Mutating a nanobody against a Streptomyces tetratricopeptide repeat protein

The target was a tetratricopeptide repeat protein from Streptomyces, possibly a single domain of it.

Target sequence: MSEHVGAARQLAGLVLDLARILGPDHPDTLLTRQEHAWELGQAGEHAEAARLYSKLAADRARVNGADHVDTLVTRHAHALYLGQAGEHTEAARLLAELAADRARFLGADHPDTLLTRQEHAWELGQAGEHMEAARLYAELAADRARFLKPDHPNTLSLKKIPKP

Starting nanobody, numbered sequentially along the chain: DVQLVESGGGLVQPGGSLRLSCAASESIFNPRIDAWYRQGPGEQRELVAVIFSSGTTAYADSVKGRFTISRDNAKNMVYLLMSNLRPEDTAVYYCNRGAKGPWGQGTQVTVSS

Computed backbone of the complex, before any changes:
């Protein structure tokens, strides 16, 4: 915990220096901003980490593109820290958007897409939308079963006989 | 964490050169960011040079063109080659690996006037 506070403080200063010396869009500036936000979140400053991830996600989308892996990872971290800060409705909204984008860019059966859909449902539940969360969990379970092909060892076992 | 030991400081004439070294303790540690900082009398610690795992380097304006940061990952060492030294470079110099504390004792560089 305390080592994260110290690391966040050092990284905050380094980010300012790198933005000046290398430029705000330089890959090492952006990576250092990511590390700063991560350390701040690990230190318990969830709202501030969310704010930094929001700005970084926008910059990465501009610099690297909306479908770039770094953009998607940054948007994911933004939403997760919003949820940690208690902003469950906004976290759910962002995760819904991210899940749709990940499905389009990576595919509906991609592990990151499925994880994002699970996190979306969880944040809806935390926001009090329990019926919608349950619907999304059921939909996710059905889709996961469908993505496991009929000839997959586990799928064939489930179809044939209830197992011990 | 890893203990860092700075060395290579000393008293030097203006225009002279020194090579600072930063040794890491017991294990190989290859962070994304390695840096040198300095702290002059009554001053705040300031960034002097940084090297990234990508090989990119960056320098404070006050030392650009005179100082060179490098690293030897096989030896777990970071270096600062200081050339054309000036009295205003007088400071305690600290290495920092991975943007983490704690700080070591540093190594004193004194440039006579």

Nothing was measured in a lab, and every structure and effect described here is a computational prediction.

Round 1 made two mutations in the starting binder, I33V in CDR1 and A99G in CDR3. Ile33 had rested against the target's Leu14, and Ala99 against its Leu11. The complex with both mutations was predicted to be tighter, and this design became the running best. Val33 kept the Leu14 contact, while Gly99 only grazed the target. Nearby, the binder's Lys100 now reached the target's Ala7, and the backbone of its Gly101 hydrogen-bonded to the target's Gln10. A more flexible CDR3 may have settled closer to that helix, though neither mutation was tested alone.

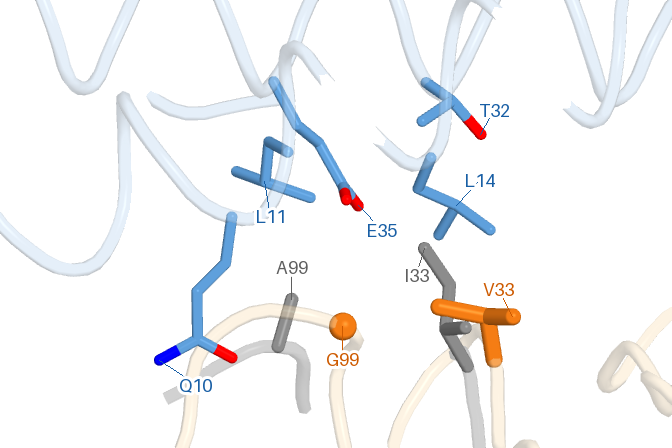
A99G and I33V near the target's Gln10, Leu11 and Leu14, with old side chains in gray, new ones in orange and target residues in blue. Dashes in these pictures mark polar contacts in a single prediction; the text follows the consensus of the predictions, so the two can differ.

Round 2 introduced T57I in CDR2, where Thr57 had no lasting contact with the target. The predicted effect was stronger binding, and the mutation was carried forward. Ile57 did not engage the target either, but its neighbor Thr56 gained a contact with the target's His26. The benefit may have come indirectly through loop shape, since the contacts at position 57 do not explain it.

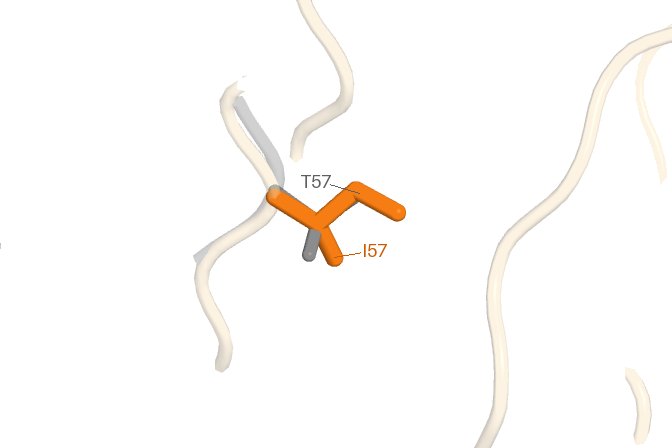
T57I, with no target residue close enough to be drawn.

Round 3 combined R32G and V33S in CDR1 with S54D in CDR2. Arg32 had formed salt bridges with the target's Asp28 and Glu35, lain against Leu31 and Thr32, and hydrogen-bonded to that threonine. Val33 had touched the target's Leu14, and Ser54 had hydrogen-bonded to Asp28. Together the mutations greatly weakened predicted binding and were dropped. The variant could not be placed on the target with confidence. Removing a positive charge, making a hydrophobic contact polar and setting a carboxylate beside Asp28 could each have contributed.

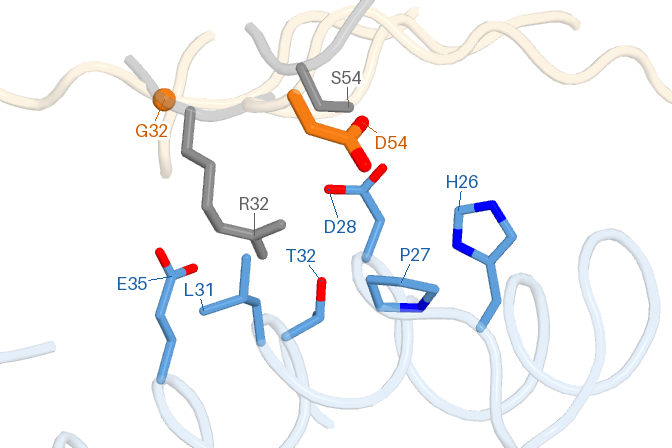
R32G and S54D, with the variant laid onto the earlier design's pose, near the target's Asp28, Leu31, Thr32 and Glu35.

Round 4 tried Y59F in CDR2 with G99T and G101W in CDR3. Tyr59 had only brushed the target's Ile21, Gly99 had skimmed Gln10, Leu11 and Leu14, and Gly101 had supplied the backbone hydrogen bond to Gln10. This set was predicted to weaken binding, so the running best stood. Phe59 remained peripheral and Thr99 met Leu11, but Trp101 found no stable partner. The binder's Lys100 lost its contacts with the target's Ala7 and Leu11 and its salt bridge to Glu39, suggesting that larger neighbors had displaced it.

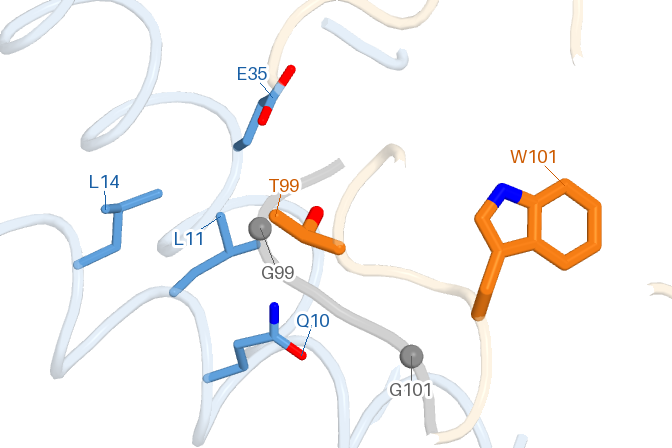
G101W and G99T near the target's Gln10, Leu11, Leu14 and Glu35.

Round 5 paired F52I in CDR2 with G101D. Phe52 had lain across the target's Leu18, Leu22 and Asp28, while Gly101 held Gln10 through its backbone. Once both were introduced, the modelled interaction weakened sharply, and neither was kept. Ile52 retained only Asp28, Asp101 lost the hydrogen bond, and Lys100 again lost its three partners. A new contact between the binder's framework Leu47 and the target's Ile21 apparently could not offset losses in two loops.

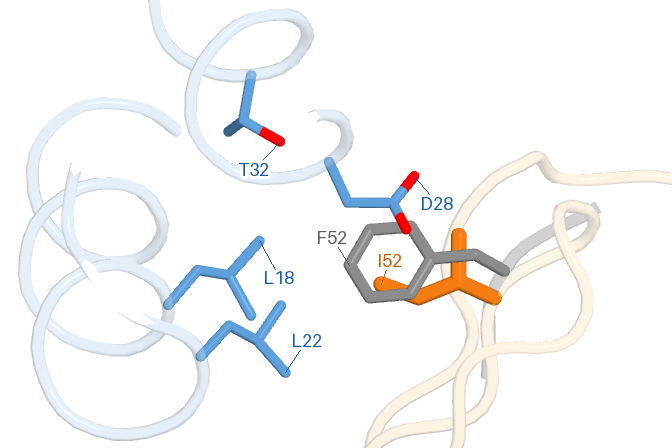
F52I near the target's Leu18, Leu22, Asp28 and Thr32.

Round 6 applied F52I and G101D together with K100R in CDR3. In the running best, Phe52 and Gly101 had the contacts just described, and Lys100 touched the target's Ala7 and Leu11 and paired with Glu39. The predicted complex was looser than with the running best, and the variant was set aside. Positions 52 and 101 lost the same contacts as before, and the binder's Arg32 packed less against the target's Thr32. However, Arg100 held the Glu39 salt bridge, and the binder's Tyr37 gained a hydrogen bond to the target's Asp17. The drop was smaller than in round 5, which differed only at position 100, so arginine probably softened it.

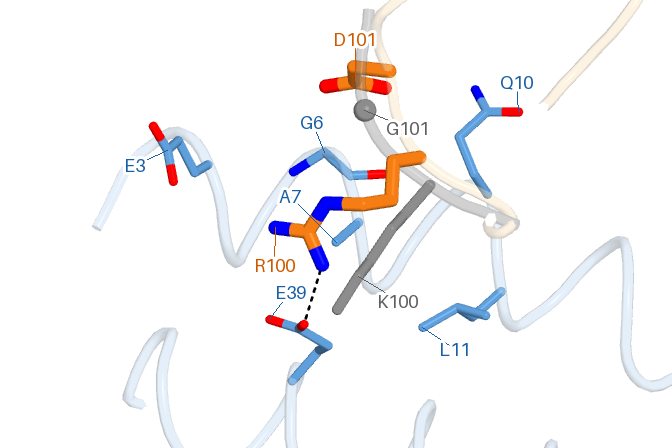
K100R and G101D near the target's Ala7, Gln10, Leu11 and Glu39.

Round 7 brought together P31T in CDR1, A58G in CDR2 and K100R. Pro31 had no regular target contact, Ala58 had sat against the target's Leu22, and Lys100 had engaged Ala7, Leu11 and Glu39. The likely effect was that binding grew stronger, and all three mutations entered the running best. Thr31 stayed out of contact, and Gly58 only grazed the target's Ile21 and Leu22. Arg100 kept the lysine's partners and added a salt bridge to Glu35. Its broad guanidinium group can span two carboxylates, making it a plausible contributor, although this round did not separate the three mutations.

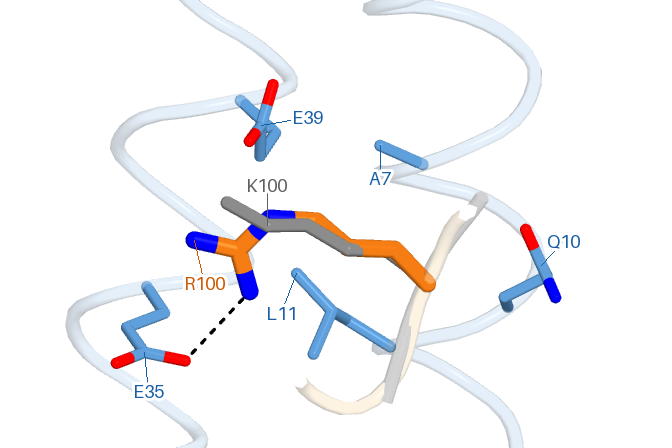
K100R near the target's Ala7, Leu11, Glu35 and Glu39.

Round 8 made N96R, G99R and G101R in CDR3. Asn96 and Gly99 had by then only light contact around the target's Gln10, and Gly101 still hydrogen-bonded to it. The three arginines greatly weakened modelled binding and were discarded. Arg96 leaned on Gln10, but the other two hardly reached it, the backbone hydrogen bond disappeared, and Arg100 lost its bridge to Glu35. None of the new charges found an acidic partner, and their bulk and mutual repulsion may have distorted the loop.

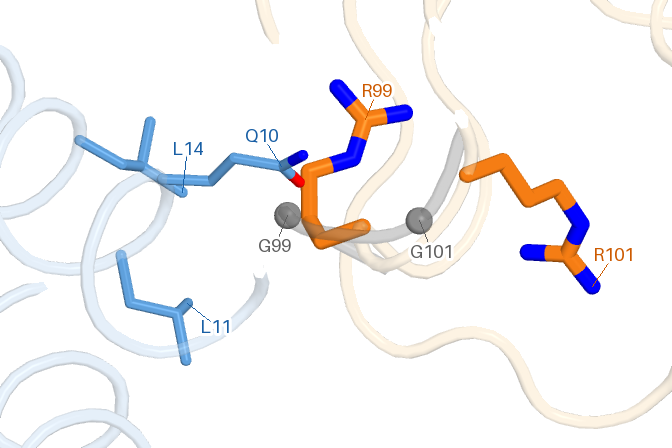
G99R and G101R near the target's Gln10, Leu11 and Leu14.

Round 9 tested G58W alone, at a glycine that had lightly touched the target's Ile21 and Leu22. It was predicted to weaken binding severely, and Gly58 stayed. No reliable bound arrangement emerged. Alanine and glycine had both been accommodated here, so the space probably could not hold an indole ring.

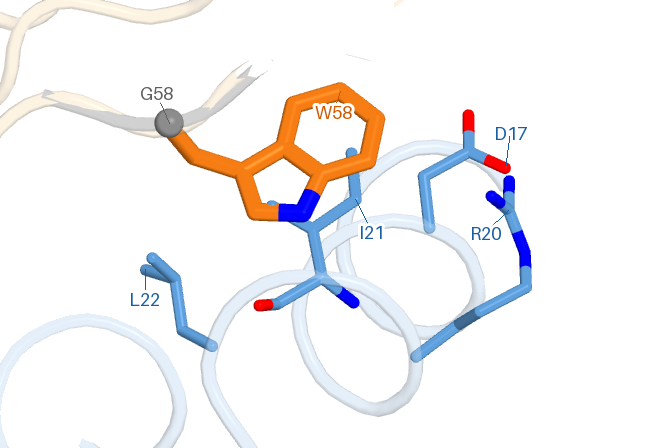
G58W, with the variant laid onto the earlier design's pose, near the target's Asp17, Arg20, Ile21 and Leu22.

Round 10 made F52H, replacing the ring that covered the target's Leu18, Leu22 and Asp28. With histidine introduced, the predicted interaction became far weaker, and the mutation was rejected. This variant also lacked a trustworthy placement on the target. A smaller, more polar ring presumably made a poor partner for two leucines.

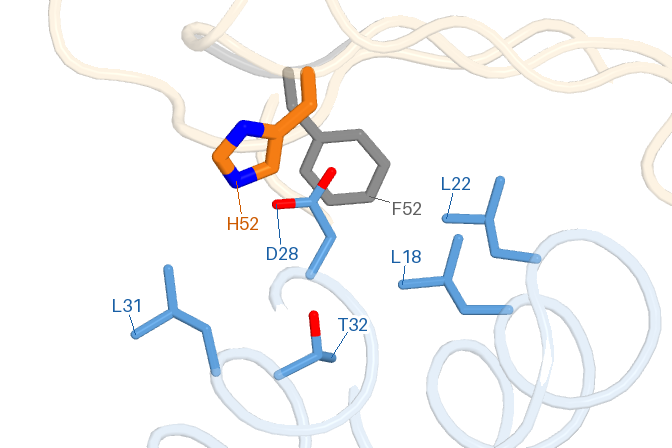
F52H near the target's Leu18, Leu22 and Asp28.

Round 11 examined R100G. Arg100 had lain along the target's Ala7, Leu11 and Glu39 and formed salt bridges with Glu35 and Glu39. The complex bearing glycine was predicted to be looser, so the arginine remained. Gly100 merely brushed the target's Ala7 and Gln10. The long side chain had probably helped through both its nonpolar stem and its charged tip.

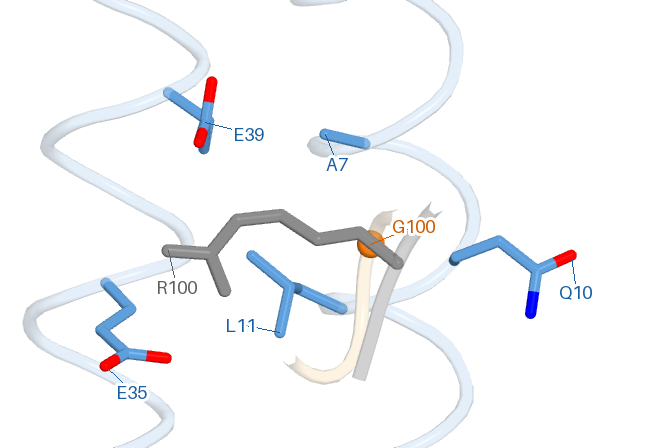
R100G near the target's Ala7, Leu11, Glu35 and Glu39.

Round 12 tested F52I by itself, again at the phenylalanine spanning the target's Leu18, Leu22 and Asp28. The expected effect was weaker binding, and the running best was unchanged. Ile52 touched only Asp28, and the binder's Arg100 lost its bridge to the target's Glu35. Isoleucine was hydrophobic but apparently lacked the reach to cover the leucines.

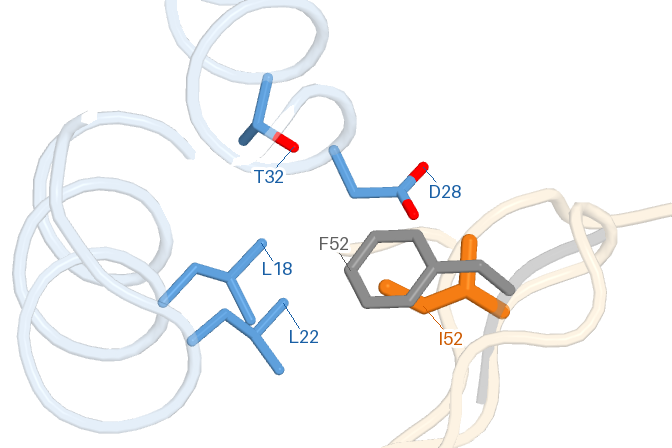
F52I near the target's Leu18, Leu22 and Asp28.

Round 13 combined F52I, at that same three-residue contact, with G99T, where glycine had skimmed the target's Gln10, Leu11 and Leu14. The pair weakened computed binding and was not adopted. Ile52 and Arg100 lost the same contacts as in round 12, and Thr99 only grazed Gln10. F52I alone could account for the result, and threonine offered no evident rescue.

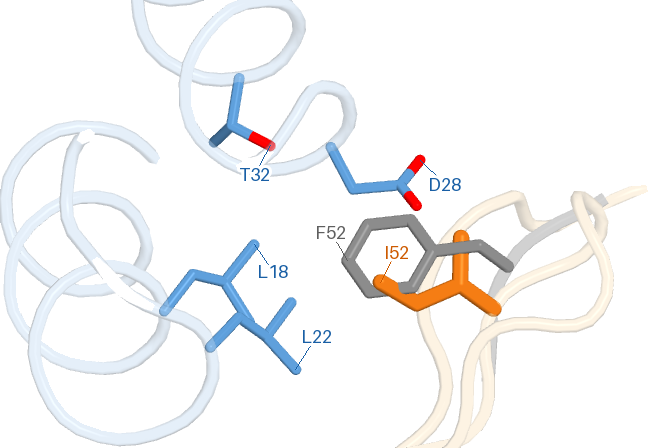
F52I in the double mutant, near the target's Leu18, Leu22 and Asp28.

Round 14 made G101I, at the residue whose backbone bonded to the target's Gln10. It was predicted to weaken binding, and glycine was retained. The hydrogen bond survived, so the contacts do not explain the loss. The loop may have favored a backbone shape that glycine adopts more easily than other residues.

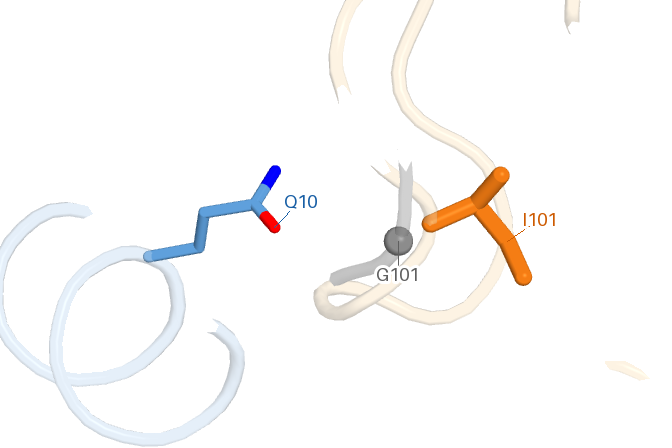
G101I beside the target's Gln10.

Round 15 introduced F52L in place of the ring lying on the target's Leu18, Leu22 and Asp28. With leucine in place, the modelled interaction weakened greatly, and Phe52 was kept. Leu52, like isoleucine, contacted only Asp28, again suggesting that the larger flat ring was needed. The contacts do not show why leucine fared worse than isoleucine.

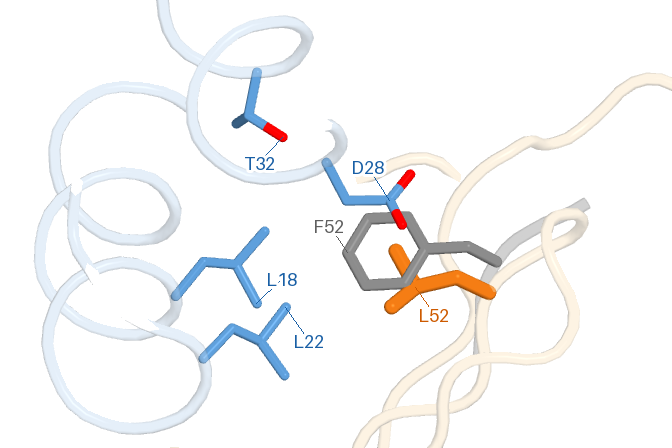
F52L near the target's Leu18, Leu22 and Asp28.

The best design overall came from round 7 and carried P31T, I33V, T57I, A58G, A99G and K100R. It had a confidently modelled interface and was predicted to bind far better than the starting nanobody.

Final sequence: DVQLVESGGGLVQPGGSLRLSCAASESIFNTRVDAWYRQGPGEQRELVAVIFSSGTIGYADSVKGRFTISRDNAKNMVYLLMSNLRPEDTAVYYCNRGGRGPWGQGTQVTVSS

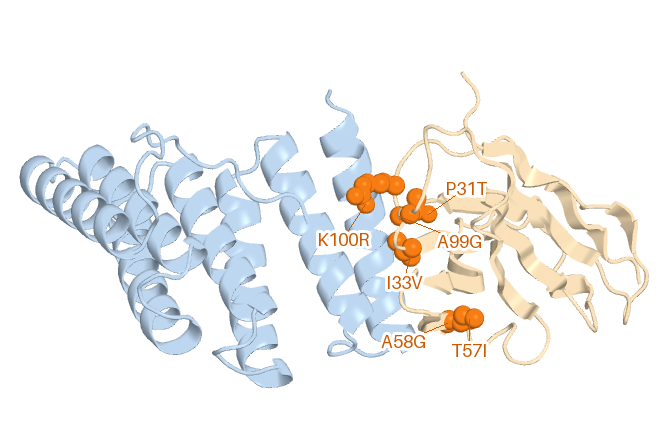
The final complex, with the target in pale blue, the binder in pale orange and side chains that differ from the start as orange spheres.

The predictions favor a binder that covers this target's helical hydrophobic surface and pairs with the acidic residues beside it. Phenylalanine at binder position 52 covers the target's Leu18 and Leu22, supported by nonpolar Val33 on Leu14, Leu47 on Asp17 and Ile21, and Val50 on Leu18. Long, positively charged side chains suit positions 32 and 100, with Arg32 bridging the target's Asp28 and Glu35, and Arg100 bridging Glu35 and Glu39. The binder's small hydroxyl residues Ser54 and Thr56 hydrogen-bond to Asp28, although the roles of positions 32, 54 and 56 were not tested singly.

The predictions also favor a small residue at binder position 58, glycine at 101, where the backbone meets the target's Gln10, and, less certainly, glycine at 99. They argue against aliphatic or polar replacements for Phe52, bulk at 58 or on either side of Arg100, extra arginines without acidic partners, and probably a negative charge facing the target's Asp28.